# Fitting a minibinder to a Sphingobium helix-turn-helix protein

How can a small helical protein cover exposed nonpolar side chains while satisfying the charged ones around them? Burying a greasy surface is usually favorable, but stripping water from a charge is costly unless a partner takes its place. The site considered here, on a helix-turn-helix domain-containing protein from Sphingobium, poses both problems: tyrosine, leucine, alanine and valine sit among arginines, lysine and glutamates.

Target sequence: MASNYPNSPGAYPVDTSIAAADAVAPSVSYLQKLILAVLRSVGAYGATGDEIAERLGWERFRVRPRTSELRVLRKIVDSGARRKSQSGIASIVWVLAEHAPKGGDA

Starting binder, 78 residues: SDEENEASLSPAERKLRMQHADLLDELIDFTARPGVTPEEARRKYEEVKRKGKEKRFSASQMRTLDNIFRQYEKRAAQ

In silico complex, binder last:
């Protein structure tokens, strides 16, 4: 009896905040719009935070707060893919929500 | 932070940010299209930079435009 239930009861079905995010999202900040433009141009291939920073000419640390905000707003999602960044560490590949993997759709 | 201060921006500053986002999006979209030649991409970039100078984009806004075009050039040379 794994002491753990199979874990992760929060990873699935539907976060009740989805509707709230939609209700808030008619206007994104200027910096968020720039990230969305990059992600639109790369389509389903997506981009890591470092790739986003490189295309925008930003310092790397500037991207993460924006992608965190955009994920909460449900404008971008973790594609499930990983690519190595400049540091050599595998990083999340972000895509626009319209390119979300279909298998986990809620 | 800049995001939290966005609501306190003057109307002119908000308009300038919108214009920059639109021009950046236009440049990104244009240079990502298959079939665009380097000459066409350079012409679009020069057009966007000229508009940014007329509108008095900040140094940071202009750098973003420049970097987008440099990224295009790197890919076109490969």
């Amino acid at each position: 009896m794994a002491s753990n239930y199979p874990n992760s009861p929060g990873a699935y079905p539907v976060d009740t905040s989805i509707a709230a995010a939609d209700a808030v999202a008619p206007s994104v900040s200027y910096l968020q719009k720039l990230i969305l433009a990059v992600l639109r141009s790369v389509g389903a291939y997506g981009a890591t935070g470092d790739e986003i920073a490189e295309r925008l000419g930003w310092e790397r640390f500037r991207v993460r707060p924006r992608t965190s905000e955009l994920r909460v707003l449900r404008k971008i999602v973790d594609s499930g893919a990983r690519r190595k960044s400049q540091s050599g560490i595998a990083s999340i590949v972000w895509v626009l929500a319209e390119h979300a993997p279909k298998g986990g759709d809620a | 932070s800049d995001e939290e201060n966005e609501a306190s921006l003057s109307p002119a500053e908000r308009k300038l940010r919108m214009q920059h986002a639109d021009l950046l999006d236009e440049l990104i979209d244009f240079t990502a299209r298959p079939g665009v030649t380097p000459e066409e991409a350079r012409r679009k970039y020069e057009e966007v930079k000229r508009k940014g100078k007329e509108k008095r984009f900040s140094a940071s806004q202009m750098r973003t435009l420049d970097n987008i075009f440099r990224q295009y050039e790197k890919r076109a040379a490969q």

All structures and binding effects described here are computed, and none is measured.

At the start, the binder's helices 2 and 4 lie against the target's Tyr30, Leu34, Ala37, Arg40 and the Glu54 to Leu56 stretch, while helix 1 reaches target Arg62. Each mutant carries substitutions in the binder and is compared with the baseline, the best design so far.

## Asp2Asn

Asp2Asn is predicted to be neutral. Removing this charge from helix 1 ends a salt bridge to target Arg62 and leaves Asn2 without a steady partner, while binder Met18 gains contact with target Tyr30. The bridge seems dispensable here, and the baseline stays.

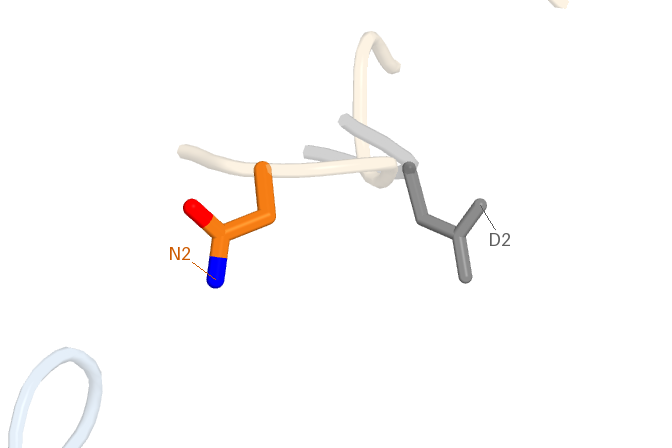
Asp2Asn, with the old binder overlaid on the new pose, the old side chain gray and the new orange; target residues, blue in close-ups, are too distant to appear. Here and below, any dashes link polar atoms that lie close in one sampled model; the text follows the consensus of the predictions, so the two can differ.

## Asp2Met + Glu3Asp + Arg75Tyr

This mutant is a much poorer predicted binder. It gives up the bridge to target Arg62, shortens a helix 1 acid that grazes target Leu31, and removes a helix 4 positive charge near target Arg55. No reliable pose emerges, so the new contacts are unknown.

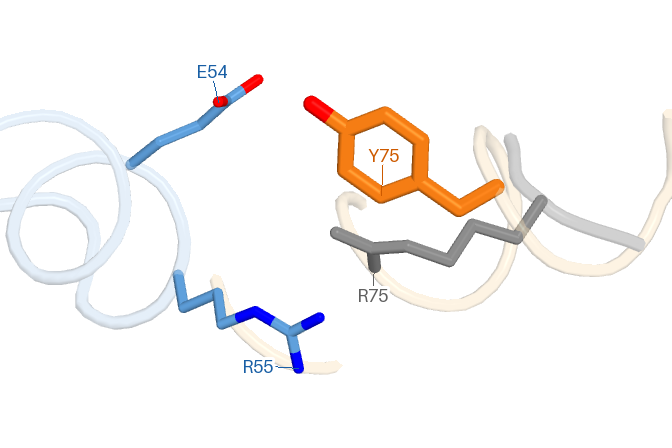
Arg75Tyr, overlaid on the earlier pose beside target Glu54 and Arg55.

## Asp2Ser + Glu3Arg + Ala32Glu

The calculation disfavors this trio and cannot place it with confidence. Binder Ala32, in helix 2, has no steady contact to lose. Helix 1 trades two acids for a serine and an arginine, which may be a poor match for the arginines on the target.

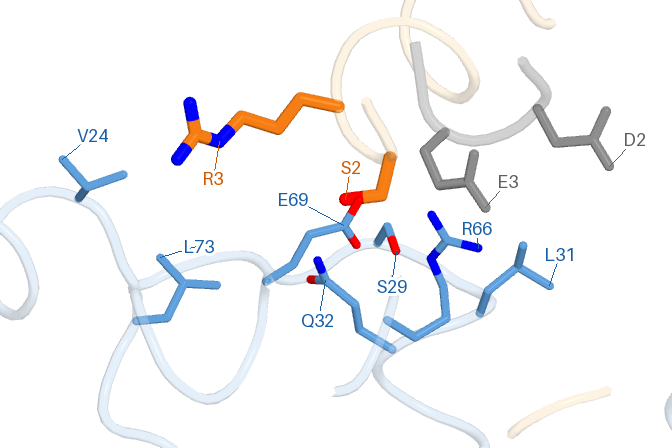
Asp2Ser + Glu3Arg, overlaid on the earlier pose near target residues including Leu31, Arg66 and Glu69.

## Glu3Lys + Arg17Val + His20Leu

Together these are predicted to be deleterious. In the baseline, helix 2 residues Arg17 and His20 both touch target Tyr30; His20 also hydrogen-bonds to it and meets target Leu34. A leucine side chain cannot make that bond, but with an uncertain pose and a charge reversal in helix 1, the cause remains open.

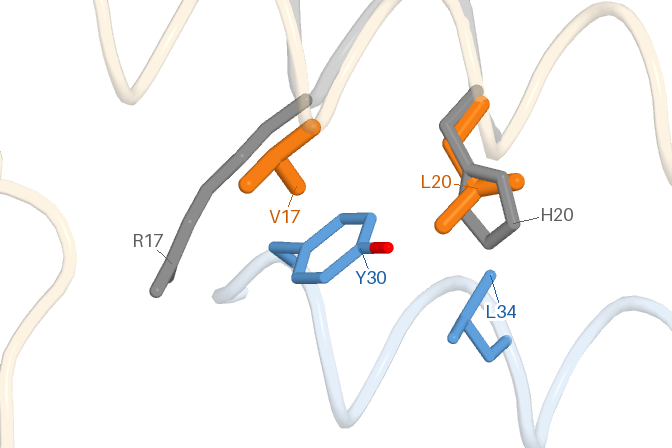
Arg17Val + His20Leu, overlaid on the earlier pose with target Tyr30 and Leu34.

## Ala21Pro

Ala21Pro is predicted to be severely damaging, and its docking is unresolved. The alanine only brushes target Tyr30, but it sits within helix 2. Proline lacks the amide hydrogen needed for helical hydrogen bonding, so it probably distorts this contact-bearing helix.

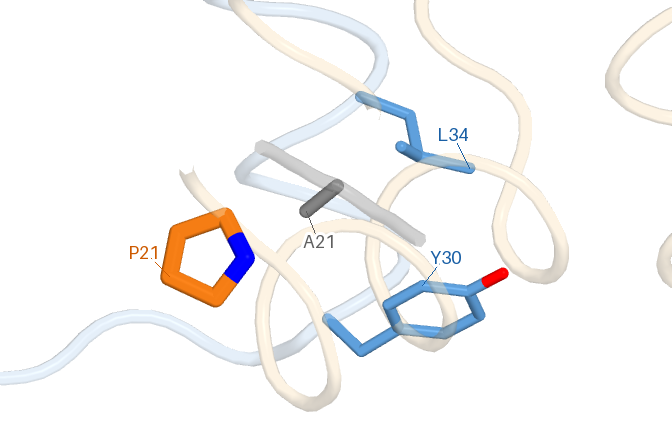
Ala21Pro, overlaid on the earlier pose next to target Tyr30 and Leu34.

## Gln71Lys

Gln71Lys comes out level in the prediction. Like the glutamine, this helix 4 lysine rests against target Arg55, and it adds a salt bridge to target Glu54. Repulsion from the arginine may cancel that benefit. The substitution is not kept.

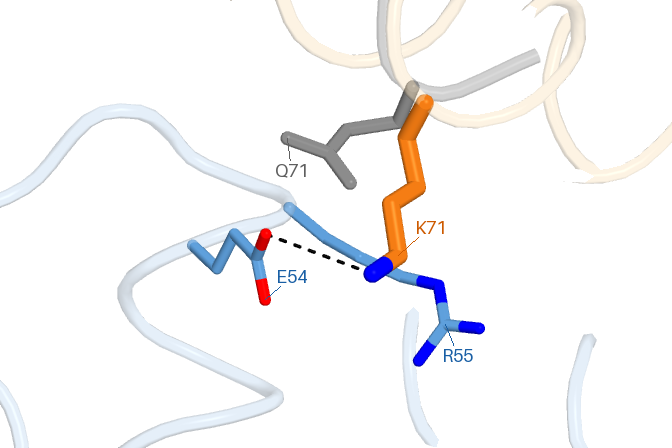
Gln71Lys with target Glu54 and Arg55.

## Arg75Tyr

On its own, Arg75Tyr is a poorer predicted binder, with no dependable pose. Removing a positive charge close to target Arg55 might seem helpful, and the contacts do not explain the loss. It may account for part of the earlier triple mutant's decline.

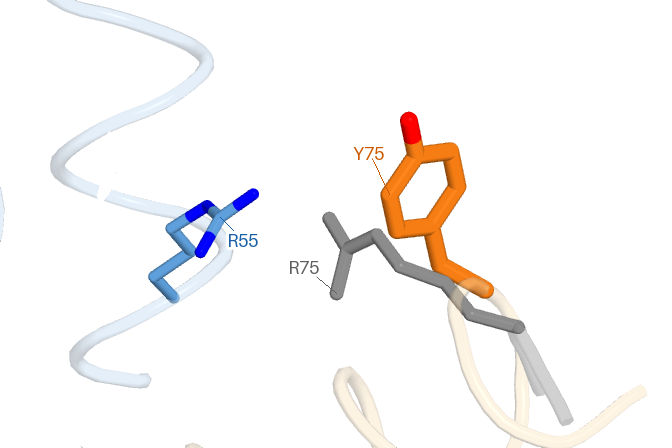
Arg75Tyr, overlaid on the earlier pose near target Arg55.

## His20Arg + Leu24Tyr + Ile68Leu

This combination falls far behind in the prediction. It replaces the histidine bonded to target Tyr30, enlarges a helix 2 residue at the edge of target Leu34, and reshapes a helix 4 residue that skims target Arg55. Crowding is plausible, though no trustworthy pose is available to show it.

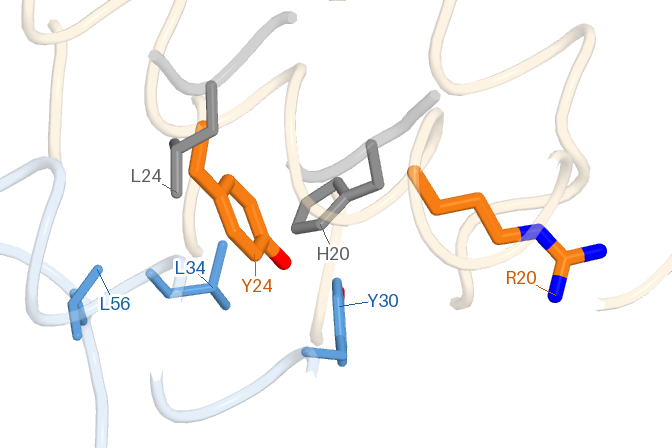
His20Arg + Leu24Tyr, overlaid on the earlier pose with target Tyr30, Leu34 and Leu56.

## Glu3Lys + Met18Gln + His20Tyr

These substitutions are strongly disfavored by the calculation, which finds no convincing arrangement. Binder Glu3 and Met18 make only glancing contacts, with target Leu31 and Lys33 respectively. Tyrosine may be too long to reproduce the bond from binder His20 to target Tyr30, although its effect is not isolated.

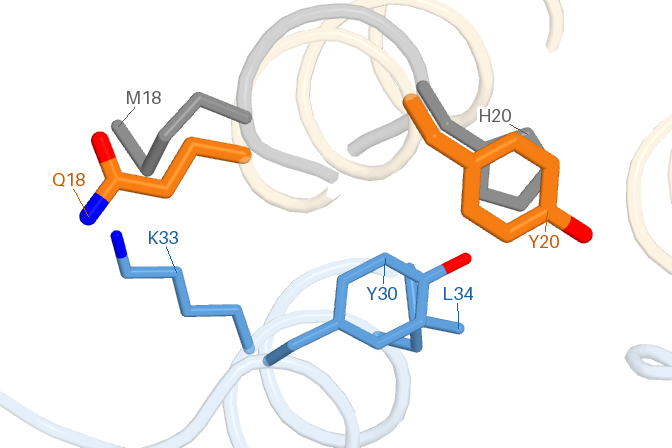
His20Tyr + Met18Gln, overlaid on the earlier pose with target Tyr30, Lys33 and Leu34.

## Ile28Trp

Ile28Trp is predicted to be highly deleterious. The helix 2 isoleucine sits against target Ala37, whose small side chain lets the helices approach closely. The mutant's placement is uncertain, but a bulky indole probably does not fit there.

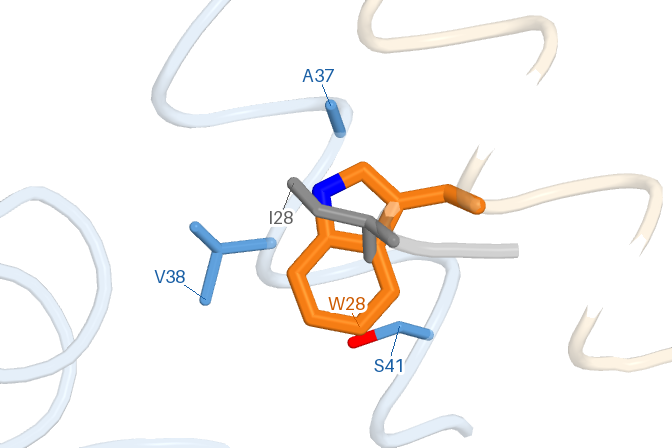
Ile28Trp with target Ala37, Val38 and Ser41.

## Arg17Leu

Arg17Leu is predicted to be tolerated, without a gain. Leucine still touches target Tyr30, suggesting that this contact needs no charge. Binder Met18 also reaches that tyrosine, and binder Asp22 pairs with target Lys33. In exchange, binder His20 loses target Leu34, while binder Gln61 and Asn67 lose hydrogen bonds to target Tyr30 and the Arg55 backbone, respectively. The baseline is unchanged.

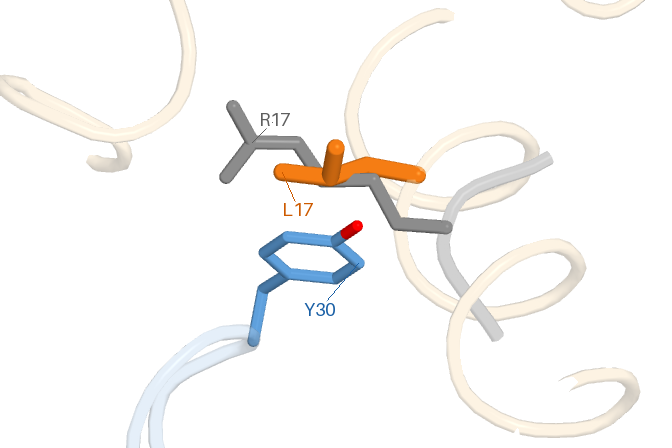
Arg17Leu against target Tyr30.

## Glu3Val + Asp25Pro + Ile28Lys

This set yields a far poorer predicted binder with no credible pose. Besides trimming a marginal contact with target Leu31, it removes the salt bridge to target Arg40, puts proline into helix 2 and brings a charge to target Ala37. Helix distortion and charge burial are both possible causes.

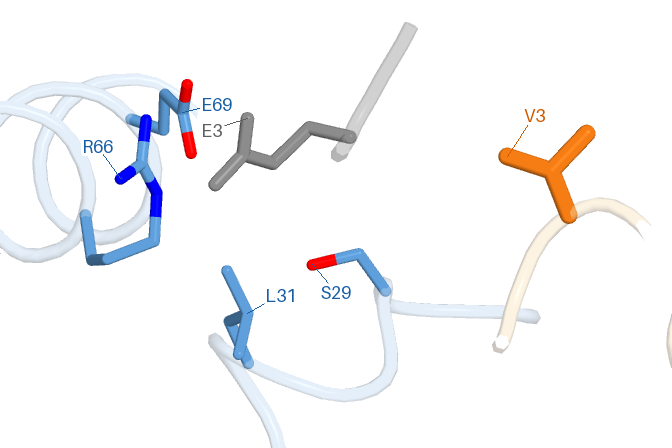
Glu3Val, overlaid on the earlier pose with target Ser29, Leu31, Arg66 and Glu69.

## Ala21Met + Ala32Val + Gln61Arg

The prediction puts this mutant far behind and leaves its orientation unsettled. Two helix 2 alanines grow, one of them next to target Tyr30, and helix 4 loses the glutamine that hydrogen-bonds to the same tyrosine. Disturbing Tyr30 from two sides may be costly, but the effects cannot be separated.

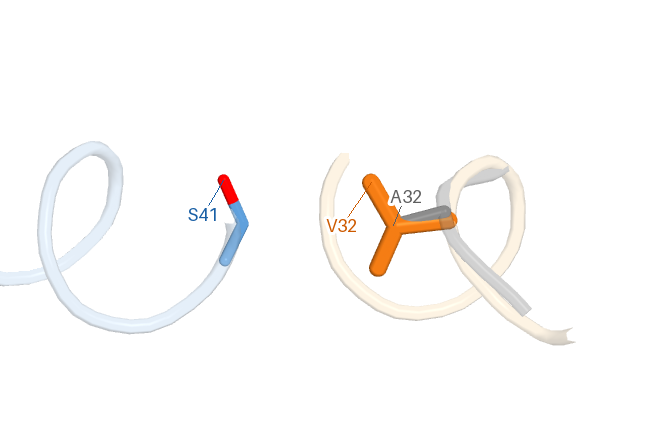
Ala32Val, overlaid on the earlier pose near target Ser41.

## Gln71Asp

Gln71Asp is predicted to be strongly advantageous. Aspartate keeps the glutamine's contact with target Arg55 and adds a salt bridge to it. Since lysine here bridges to target Glu54 without benefit, complementing the arginine appears to be what matters. This mutant becomes the baseline.

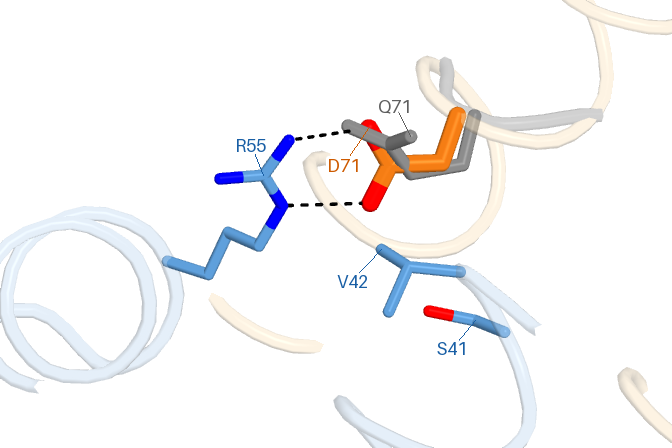
Gln71Asp, with the old binder overlaid on the new pose, beside target Ser41, Val42 and Arg55.

## Asn5Glu + Glu40Gln + Thr64Val

The calculation favors this trio. In helix 1, the previously unengaged position 5 now forms a salt bridge with target Arg62. Binder Asp2 regains its own bridge to Arg62 and picks up target Arg66 and Leu31. In helix 4, valine replaces threonine's hydroxyl with a methyl, which should suit its continuing neighbor, target Leu56. Binder position 40, in helix 3, has no lasting contact before or after. Credit cannot be divided, and all three enter the baseline.

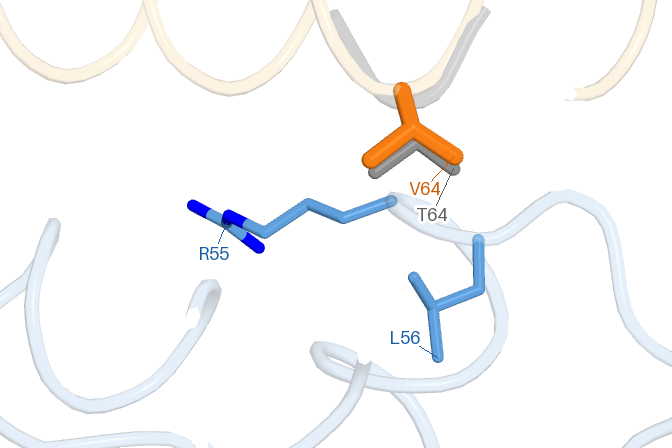
Thr64Val with target Arg55 and Leu56.

## Asp25Gln + Ile28Val + Thr31Met

These helix 2 substitutions are predicted to be beneficial as a group. Gln25 gives up the salt bridge to target Arg40, and Met31 makes a faint new contact with target Ser41. Val28 retains the isoleucine's contacts with target Ala37 and Arg40 and adds Ser41.

Elsewhere, binder Ile68 moves from target Ala37 and Ser41 to Val38, binder Arg75 meets target Val42, and binder Asn67 bonds to the backbone of target Glu54. The bridge from binder Glu5 to target Arg62 disappears. A smaller residue at position 28 may let the helices settle differently, though no mutant tests it alone. All three are carried forward.

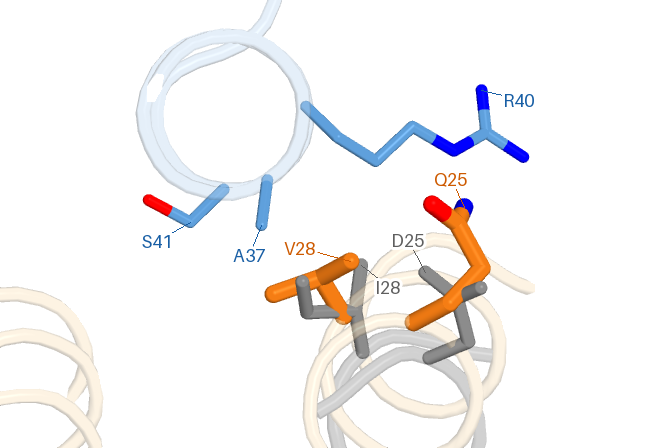
Ile28Val + Asp25Gln with target Ala37, Arg40 and Ser41.

## Val64Ile

Val64Ile is neutral in the prediction. Isoleucine covers target Leu56 as valine does, while binder Asn67 loses its bond to the backbone of target Glu54. The extra carbon brings no evident advantage, so valine stays.

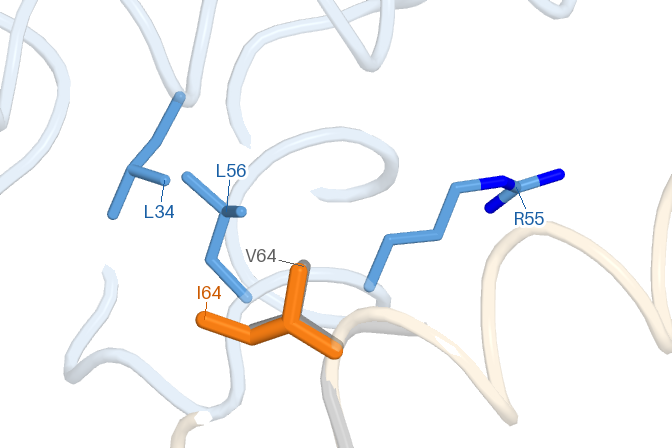
Val64Ile with target Leu34, Arg55 and Leu56.

## The resulting design

The best design carries Asn5Glu + Asp25Gln + Ile28Val + Thr31Met + Glu40Gln + Thr64Val + Gln71Asp. It is a much better predicted binder than the start, with a confidently modelled interface.

Final sequence: SDEEEEASLSPAERKLRMQHADLLQELVDFMARPGVTPEQARRKYEEVKRKGKEKRFSASQMRVLDNIFRDYEKRAAQ

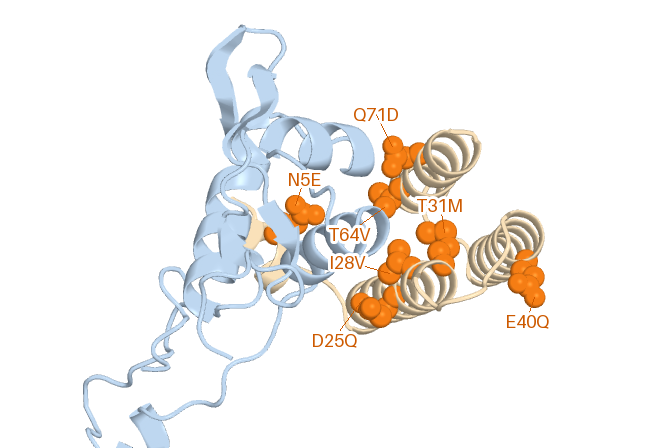
The final complex, with the target pale blue, the binder pale orange and side chains that differ from the start as orange spheres.

## What this target wants from a binder

The predictions favor acids facing the target's arginines. The clearest case is binder Asp71 against target Arg55. In the final model, binder Asp2 also pairs with target Arg62 and Arg66, binder Glu3 with Arg66, and binder Asp29 with Arg40. Not every bridge counts equally: some are lost without a net penalty.

Between these charges, the predictions favor modest nonpolar side chains: binder Leu24 and Val28 at target Ala37, Ile68 at target Val38, and valine or isoleucine at position 64 against target Leu56. Binder Asn67 supplies hydrogen bonds to the target's backbone at Glu54 and Arg55.

Target Tyr30 takes hydrogen bonds from binder His20 and Gln61 and contacts from Ala21 and position 17, where arginine or leucine serves. Every His20 replacement comes out behind, though always alongside other substitutions. The calculations argue against proline within helix 2, tryptophan at position 28, and tyrosine in place of binder Arg75, which ends up touching target Val42 and bonding to the backbone of target Ser41.